# Designing a binder against shikimate kinase

The target is shikimate kinase from the Terrabacteria group, an enzyme that phosphorylates shikimate on the route to the aromatic amino acids. Every structure and every verdict on binding below was computed, not measured in a laboratory.

The site poses a mixed chemical problem. Part of it is greasy and aromatic, and calls for nonpolar side chains that fill space. Around that lie acidic residues and exposed backbone, where charge and hydrogen bonding matter more. A small binder has to serve both.

Target sequence: MSVLNSTILSKAIILVTGMSGTGKSSVLAELARRGHQTIDTDYDGWSELLEDLGQVWREDRIDALINEHNLGALFISGTVSNQWKFYPRFNAIVLLSAPLEVILERVATRKTNDYGKTTEQREEIINYFKTVEPLLRSGATFEIDTRKPIEQVATELELIITHPGIETI

Starting binder, 71 residues: NDRKKKLIKKLEKMLKKAEKILEKLDKDDDDDDEEIKFIKFFIKFFIAFKKLFIPSIASGNSDSIYKAFRD

The predicted pose of the binder on its target:
């Protein structure tokens, strides 16, 4: 209990996960601007596409990243098929979410990612909200609705790293 | 094409095995066991993602489907 008071520097590794359009990359960019260590696993060679497993983290790189982290918060973002293997290594697993209709609107209007613009891709998003997001929710230790400014979402993530009782496995 | 058919058959076989394991774990629970809860979670994770991949491989859209989880 005393080890988690607000003045003690702690080591925390936080997974930020969720469907496309929930704001994962935007939130990580804000956390990086605040000076936190961030790894967006959609980029920079953290993931690879395997024929029979789809998009997966490069496990040796993720393992090394976690083993080498020793001070402060590390925010890792991603949604990949092998992320479950690392869940025991995270201090928190945070689901970013928004209602389906909000996600569909964000995806249709954003300029940063081409996915979700066609009728077929919109149907895929709807299917994945029905089939994957409930599973992500069941494995999450926290959930943040992203219908608020990205700065507030980032602040809520920072509060998680100061919360007493977060336990590493 | 034979390569796609072989991969789909392999994935369907893996899905059937995973579903049988999950069914056994559901029947056998006195399920406050945290290890059993985690095992069920990862089997469900495996099933969910494999079910997405089979239609995507068959249709040739496998490269685009992963963008549904980016950003």
């Amino acid at each position: 209990m005393s080890v988690l008071n607000s003045t003690i520097l702690s080591k925390a590794i936080i997974l930020v996960t969720g469907m496309s359009g929930t704001g994962k990359s935007s939130v990580l960019a804000e956390l990086a601007r605040r000076g936190h260590q961030t790894i967006d696993t959609d980029y920079d060679g953290w993931s690879e596409l395997l024929e029979d497993l789809g998009q997966v983290w490069r496990e040796d790189r993720i393992d090394a990243l976690i083993n080498e982290h020793n001070l402060g918060a590390l925010f890792i973002s991603g949604t990949v098929s092998n992320q479950w293997k690392f869940y025991p290594r995270f201090n928190a697993i945070v689901l970013l979410s928004a209602p389906l209709e909000v996600i569909l609107e964000r995806v249709a209007t954003r300029k940063t990612n081409d996915y979700g613009k066609t009728t077929e891709q919109r149907e895929e998003i709807i299917n994945y909200f029905k089939t994957v997001e409930p599973l992500l929710r069941s494995g999450a230790t926290f959930e943040i609705d992203t219908r608020k400014p990205i700065e507030q979402v980032a602040t809520e993530l920072e509060l998680i790293i100061t919360h007493p009782g977060i336990e590493t496995i | 094409n034979d390569r796609k058919k072989k991969l789909i058959k392999k994935l369907e076989k893996m899905l059937k095995k995973a579903e049988k394991i999950l069914e056994k774990l559901d029947k056998d629970d006195d399920d406050d066991d945290e290890e059993i809860k985690f095992i069920k979670f990862f089997i469900k994770f495996f099933i969910a993602f494999k079910k997405l991949f089979i239609p995507s491989i068959a249709s040739g859209n496998s490269d685009s489907i992963y963008k549904a989880f980016r950003d």

In the starting model, helix 2 of the binder supplied most of the greasy contact. Phe45 sat among the target's Trp84, Leu135 and Leu136, with Phe41, Phe42 and Phe49 nearby. Helix 1 offered Arg3 and Lys10 to the target's Glu51 and Asp52. Helix 3 and the C-terminal tail ran past the target's Tyr128, Ser20, Lys24 and Asp42. This was the first working design.

## 1. Arg3→Met and Phe42→Tyr

The candidate with Arg3→Met and Phe42→Tyr, modelled in complex with the target, was seemingly no different as a binder, so the working design stayed. Arg3, on helix 1, lost its salt bridge with the target's Glu51, and Met3 found no steady partner. On helix 2, Tyr42 kept Phe42's place against Trp84, perhaps because it is also aromatic.

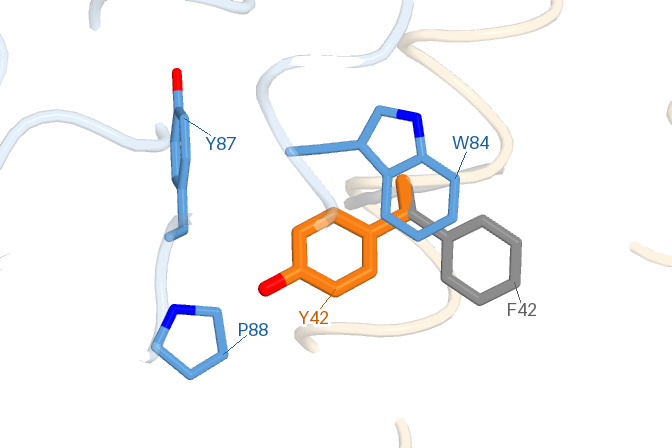
Close-up of Phe42→Tyr near the target's Trp84, Tyr87 and Pro88, with the old side chain in gray, the new one in orange and the target's residues in blue. The close-ups each come from a single predicted structure, whose polar contacts are dashed; the description keeps to bonds found in a majority of the models.

## 2. Arg3→Asn and Lys10→Met

With Arg3→Asn and Lys10→Met, both on helix 1, the overall complex was predicted to be just as tightly bound, and the working design was kept. Two salt bridges disappeared, Arg3 with the target's Glu51 and Lys10 with its Asp52, and neither new side chain made a steady contact. These charge pairs may add little because they sit where water can compete for them.

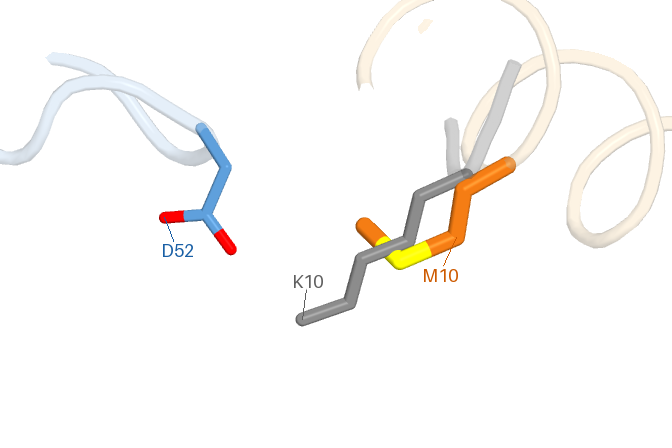
Close-up of Lys10→Met beside the target's Asp52.

## 3. Lys44→Leu and Ala68→Ile

The predicted affinity conferred by Lys44→Leu and Ala68→Ile equalled that of the working design, which therefore carried on. Residue 44, on helix 2, only grazed the target's Leu135 before and after. On helix 3, Ile68 kept Ala68's contacts with Tyr115 and Tyr128 and its backbone hydrogen bond with Ser20, and its larger side chain also reached Glu124. That extra contact brought no predicted gain.

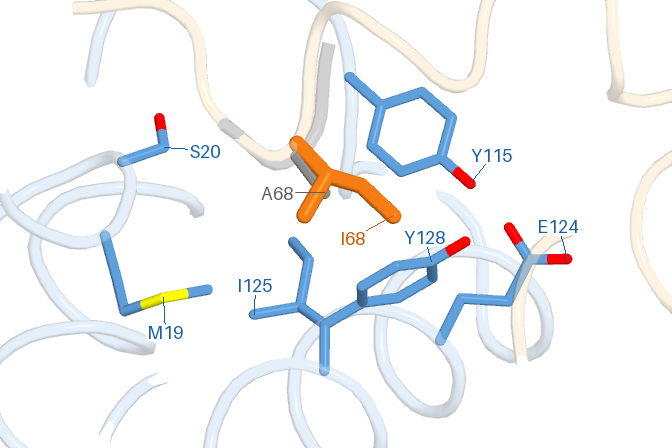
Close-up of Ala68→Ile among the target's Met19, Ser20, Tyr115, Glu124, Ile125 and Tyr128.

## 4. Phe42→Leu and Phe45→Ile

Phe42→Leu and Phe45→Ile against the working design, on predicted binding: advantage to the working design, which was retained. Both residues are on helix 2. Phe42 had lain on the target's Trp84, while Phe45 touched Ser81, Gln83, Trp84, Leu135 and Leu136. The model could not place the variant reliably, so its new contacts are unknown. Losing two aromatic rings beside a tryptophan may have cost contact area, though the pair cannot be separated.

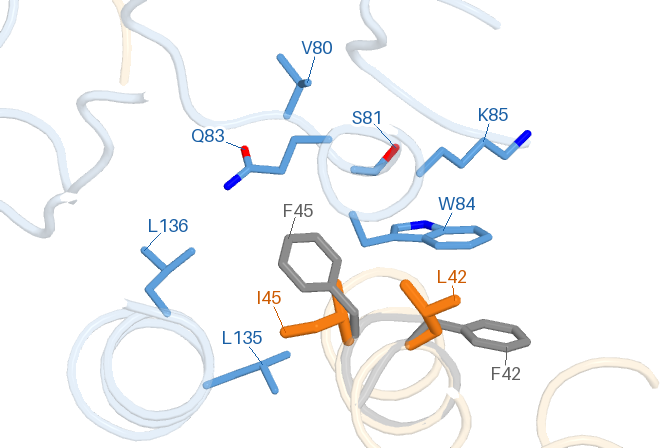
Close-up of Phe45→Ile and Phe42→Leu, laid onto the earlier design's pose, with the target's Val80, Ser81, Gln83, Trp84, Lys85, Leu135 and Leu136.

## 5. Phe42→Leu, Leu52→Lys and Ile65→Tyr

The candidate carrying Phe42→Leu, Leu52→Lys and Ile65→Tyr was seemingly a weaker binder in the modelling, and the working design stood. Leu52, on helix 2, had touched the target's Tyr128 and Val132, and Ile65, on helix 3, had also met Tyr128. The variant's own placement was uncertain. A likely contributor is Lys52, which puts a charge where a greasy side chain had been.

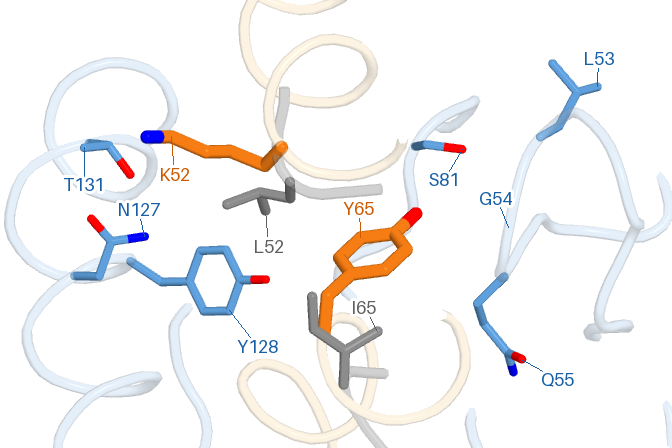
Close-up of Leu52→Lys and Ile65→Tyr near the target's Leu53, Gly54, Gln55, Ser81, Asn127, Tyr128 and Thr131.

## 6. Lys67→Arg, Ala68→Glu and Arg70→Met

With Lys67→Arg, Ala68→Glu and Arg70→Met, the overall complex was predicted to be more loosely bound, leaving the working design in place. Lys67 and Ala68, on helix 3, had rested against the target's Tyr115, and Ala68 against Tyr128 too. Arg70, in the tail, had lain along Asp42. No trustworthy arrangement emerged for the variant. Glu68 may be at fault, since it brings a negative charge close to the target's Glu124, but the three changes came together.

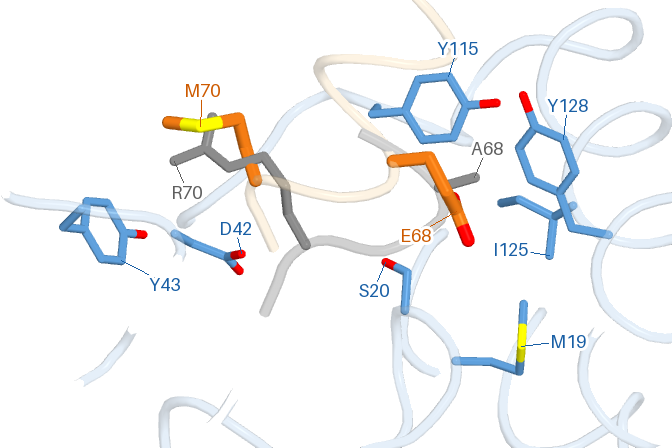
Close-up of Arg70→Met and Ala68→Glu with the target's Met19, Ser20, Asp42, Tyr43, Tyr115, Ile125 and Tyr128.

## 7. Phe45→His and Phe69→Leu

The predicted affinity conferred by Phe45→His and Phe69→Leu trailed that of the working design, which was not replaced. Phe45 was the helix 2 residue beside the target's Trp84 and Leu135. Phe69, on helix 3, had filled a space lined by Met19, Thr79, Tyr128 and Val132. The new contacts could not be read with confidence. Both substitutions shrink a greasy aromatic side chain, and His45 is more polar as well, which may explain the loss.

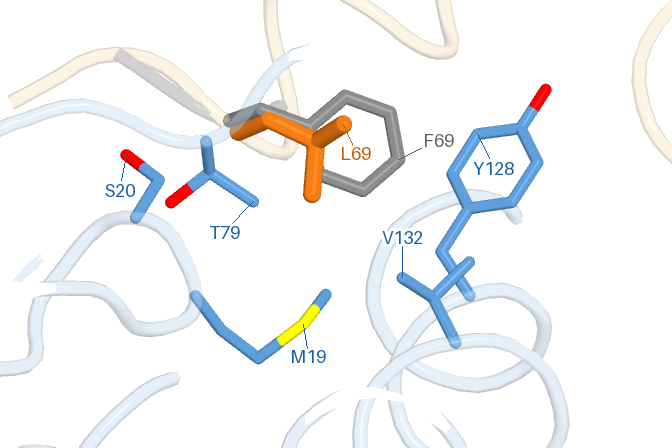
Close-up of Phe69→Leu near the target's Met19, Ser20, Thr79, Tyr128 and Val132.

## 8. Lys50→Tyr and Phe53→Pro

Lys50→Tyr and Phe53→Pro versus the working design, on modelled binding: advantage to the working design, so it went forward again. Both positions are on helix 2. The side chain of Lys50 had hydrogen-bonded to the backbone of the target's Asp52, and Phe53 had covered Leu53 and Gly54. The variant's pose was unclear. Proline tends to disrupt helices, so Pro53 may have disturbed the binder itself.

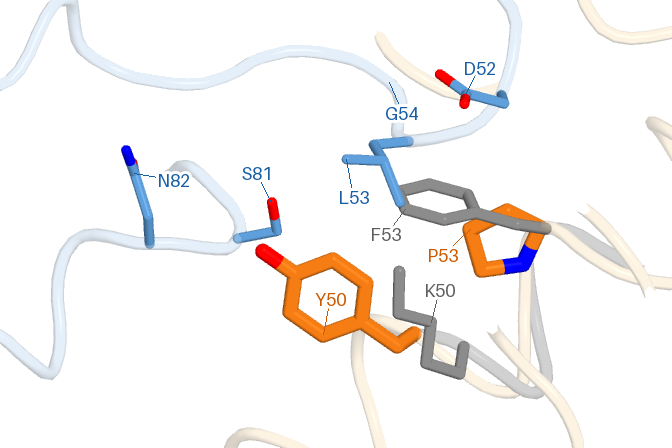
Close-up of Phe53→Pro and Lys50→Tyr by the target's Asp52, Leu53, Gly54, Ser81 and Asn82.

## 9. Arg3→Ile and Arg70→His

The candidate with Arg3→Ile and Arg70→His was seemingly no different as a binder by prediction, and the working design was unchanged. On helix 1, Ile3 gave up the salt bridge and only brushed the target's Glu51. In the tail, His70 still lay against Asp42, and the backbone there still hydrogen-bonded to Ser20. Those preserved tail contacts fit the even result.

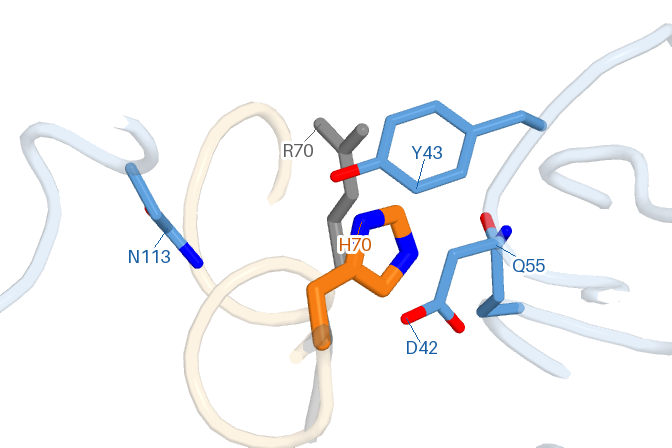
Close-up of Arg70→His near the target's Asp42, Tyr43, Gln55 and Asn113.

## 10. Phe53→Tyr, Asp63→Lys and Asp71→Glu

With Phe53→Tyr, Asp63→Lys and Asp71→Glu, the overall complex was predicted to be more tightly bound, and this candidate became the working design. On helix 2, Tyr53 kept Gly54 but lost Leu53. Residue 63, in a loop, stayed at the margin of the target's Leu49. In the tail, Asp71 had been crowded by the like charges of Asp40 and Asp42. Glu71 kept its hydrogen bond to Tyr43 and gained one to Thr112, while those to Ser25 and Asn113 were lost. Nearby, Lys67 formed a salt bridge with Asp114. Relief of the charge crowding may have helped, but no single substitution can claim the gain.

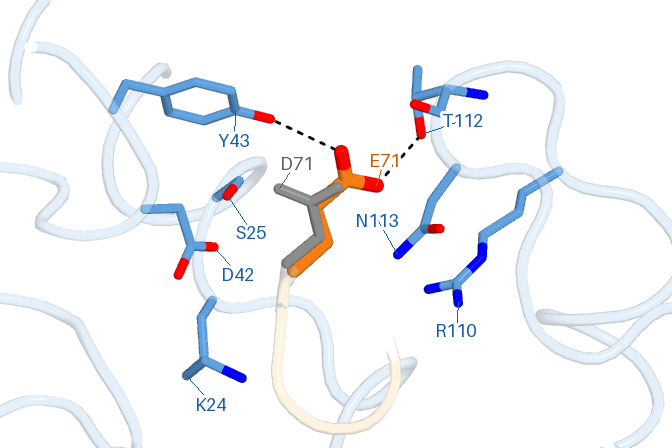
Close-up of Asp71→Glu among the target's Lys24, Ser25, Asp42, Tyr43, Arg110, Thr112 and Asn113.

## 11. Leu7→Val and Asn61→Lys

The predicted affinity conferred by Leu7→Val and Asn61→Lys equalled that of the working design, so candidate 10 stayed in front. On helix 1, the smaller Val7 held on to the target's Glu51 but lost Asp52. In a loop, Lys61 formed new salt bridges with Glu120 and Glu124. As with the helix 1 charges, these surface pairs seem to have counted for little.

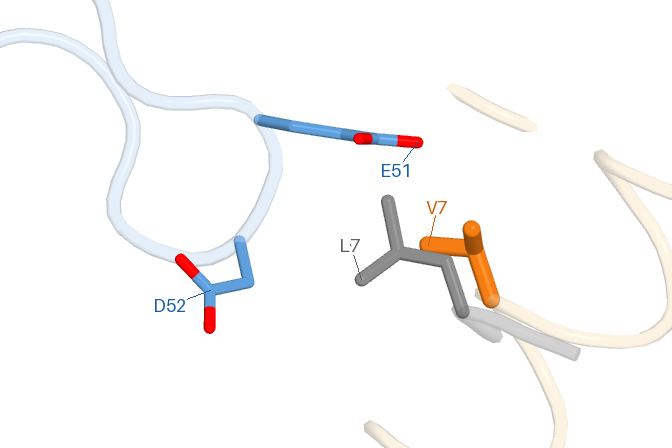
Close-up of Leu7→Val beside the target's Glu51 and Asp52.

## 12. Phe45→Ala and Lys50→Tyr

Phe45→Ala and Lys50→Tyr against the working design, on predicted binding: a large advantage to the working design, which was kept. Phe45 had spanned the target's Ser81, Gln83, Trp84, Leu135 and Leu136, and Lys50 had held the backbone of Asp52. The variant's contacts could not be resolved. Ala45 is far too small to cover what the phenylalanine covered, which probably accounts for part of the drop.

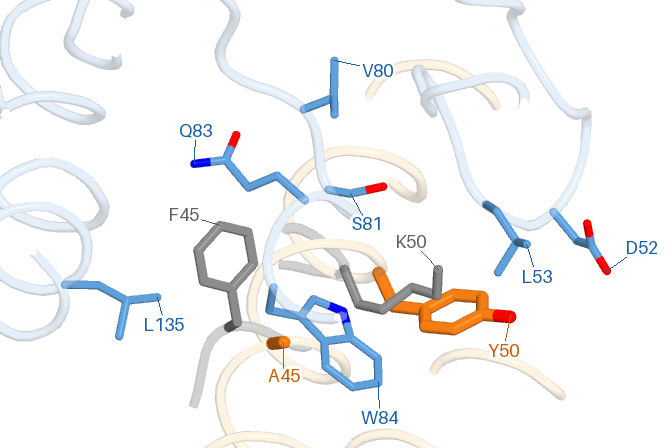
Close-up of Phe45→Ala and Lys50→Tyr, laid onto the earlier design's pose, with the target's Asp52, Leu53, Val80, Ser81, Gln83, Trp84 and Leu135.

## 13. Leu52→Ile and Arg70→Ala

The candidate with Leu52→Ile and Arg70→Ala, modelled with the target, was seemingly a much stronger binder, and it became the working design. On helix 2, Ile52 met the target's Tyr128 just as Leu52 had. In the tail, Ala70 kept the backbone hydrogen bond to Ser20 but lost Arg70's side-chain hydrogen bond to the backbone of Asp42 and its contact with Tyr43. Elsewhere, Tyr53 gained a hydrogen bond to the backbone of Leu50. These modest shifts do not explain so large a gain.

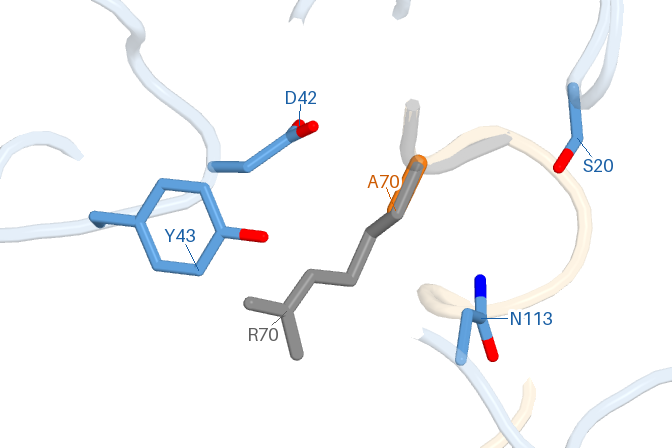
Close-up of Arg70→Ala near the target's Ser20, Asp42, Tyr43 and Asn113.

## 14. Phe49→Tyr and Ala68→Glu

With Phe49→Tyr and Ala68→Glu, the overall complex was predicted to be far more loosely bound, and candidate 13 remained the working design. On helix 2, Phe49 had nestled against the target's Val80, Ser81 and Val132. Tyr49 left all three and touched Gly54 and Tyr128 instead. On helix 3, Glu68 kept Ala68's neighbors, Tyr115 and Tyr128. The added hydroxyl probably suits that greasy pocket poorly, though Glu68 may share the blame.

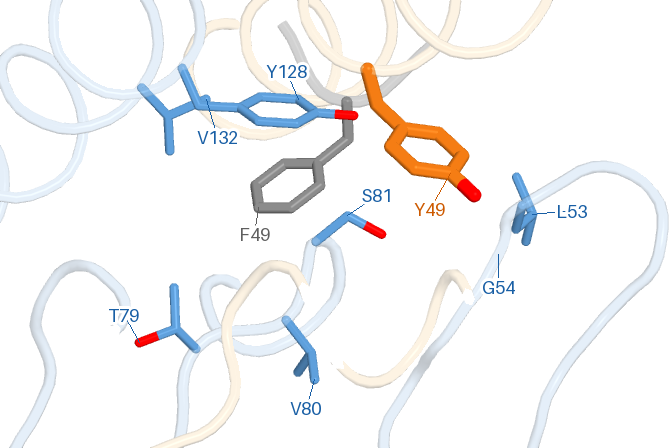
Close-up of Phe49→Tyr with the target's Leu53, Gly54, Thr79, Val80, Ser81, Tyr128 and Val132.

## 15. Phe42→Gln and Glu71→Gln

The predicted affinity conferred by Phe42→Gln and Glu71→Gln exceeded that of the working design, and this candidate took its place. On helix 2, Gln42 still lay against the target's Trp84. In the tail, Gln71 kept Glu71's contacts, including hydrogen bonds to Tyr43 and Thr112, and added one to the backbone of Thr112. Removing a negative charge near Asp42 may have helped, though the two substitutions were not tested apart.

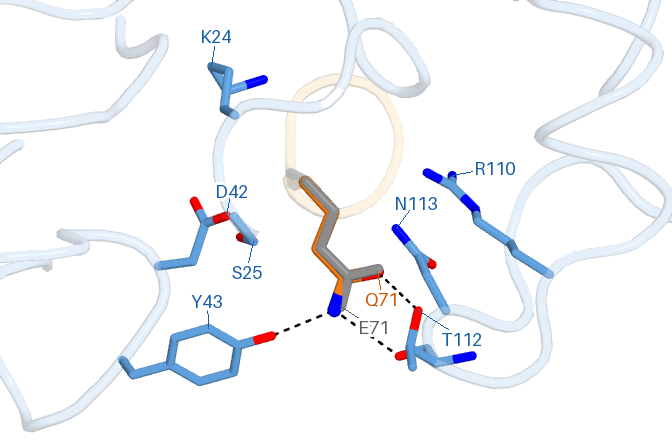
Close-up of Glu71→Gln among the target's Lys24, Ser25, Asp42, Tyr43, Arg110, Thr112 and Asn113.

## 16. Lys10→Arg, Phe45→Asn and Ile65→Leu

Lys10→Arg, Phe45→Asn and Ile65→Leu versus the working design, on modelled binding: a large advantage to the working design, which stayed. On helix 1, Arg10 lost the salt bridge with the target's Asp52. On helix 3, Leu65 still touched Tyr128. On helix 2, Asn45 kept only Trp84 of Phe45's five partners. That small, polar side chain in a greasy pocket is the likeliest main cause.

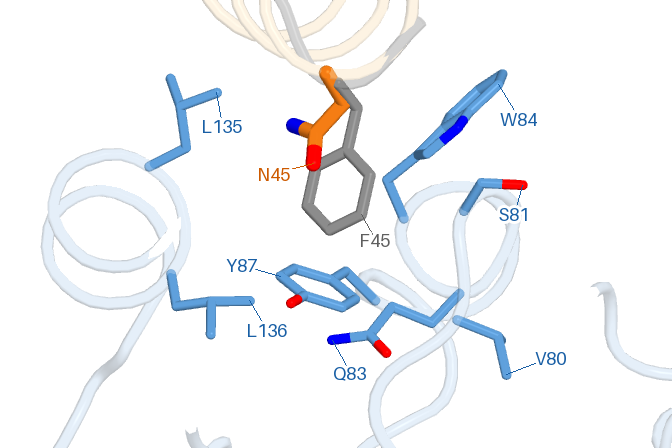
Close-up of Phe45→Asn with the target's Val80, Ser81, Gln83, Trp84, Tyr87, Leu135 and Leu136.

## 17. Tyr66→His and Lys67→Leu

The candidate with Tyr66→His and Lys67→Leu was seemingly a weaker binder in the prediction, so candidate 15 kept its position. Both residues are on helix 3. His66 still met the target's Gln55. Leu67 kept the backbone hydrogen bond to Asn113 and the contact with Tyr115, but the salt bridge with Asp114 was gone. Losing that charge pair may have mattered, although His66 changed at the same time.

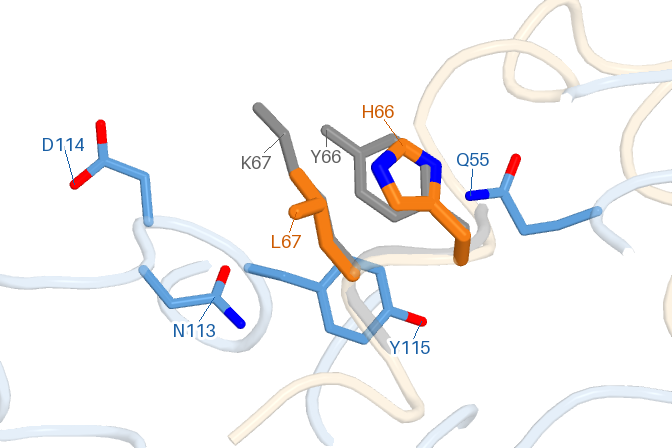
Close-up of Lys67→Leu and Tyr66→His near the target's Gln55, Asn113, Asp114 and Tyr115.

## The final design

Candidate 15 was the best overall, and its predicted binding was far stronger than the starting design's. It differs from the start by Phe42→Gln, Leu52→Ile, Phe53→Tyr, Asp63→Lys, Arg70→Ala and Asp71→Gln.

Final binder sequence: NDRKKKLIKKLEKMLKKAEKILEKLDKDDDDDDEEIKFIKFQIKFFIAFKKIYIPSIASGNSKSIYKAFAQ

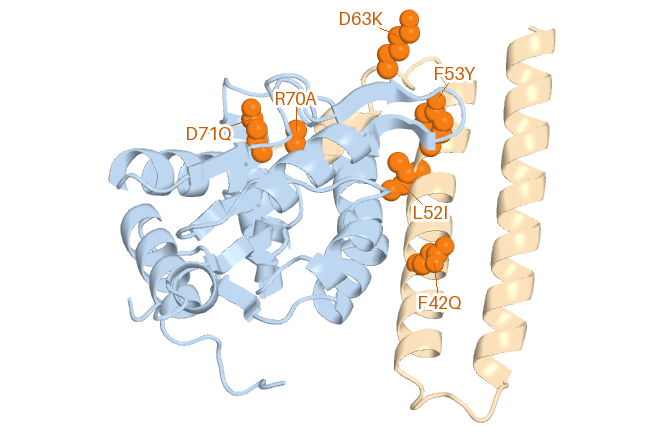
The whole final complex, with the target in pale blue, the binder in pale orange and the side chains that differ from the start as orange spheres.

## What this target wants from a binder

The predictions favor a large, greasy aromatic at position 45, facing the target's Trp84, Leu135 and Leu136. Isoleucine, histidine, alanine and asparagine all appeared there in weaker candidates, each time with other changes. Phenylalanine also looks preferable at 49, against Val80 and Val132, and at 69, against Met19 and Tyr128, on the evidence of one paired trial each.

The edge of this surface is more forgiving. Position 42, on Trp84, accepted tyrosine and glutamine, while leucine appeared only in weaker combinations. Position 52 is best kept greasy: isoleucine was in a much stronger candidate, lysine in a weaker one. Tyrosine suits 53, whereas proline is best avoided within the helix. Lysine is the safer choice at 50, since tyrosine there twice accompanied a loss.

In the tail, an uncharged side chain able to hydrogen-bond seems to suit position 71, close to the target's Asp42, and a small alanine works at 70. At 68, alanine or isoleucine is preferable to glutamate. Lysine at 67 is worth keeping for Asp114, though its value was never isolated.

Salt bridges on the rim deserve less effort. Losing the one at position 3 never changed the prediction noticeably, and gaining new ones through Lys61 did not improve it. For this target, the predictions favor filling the greasy pocket first, then easing negative charge near Asp42.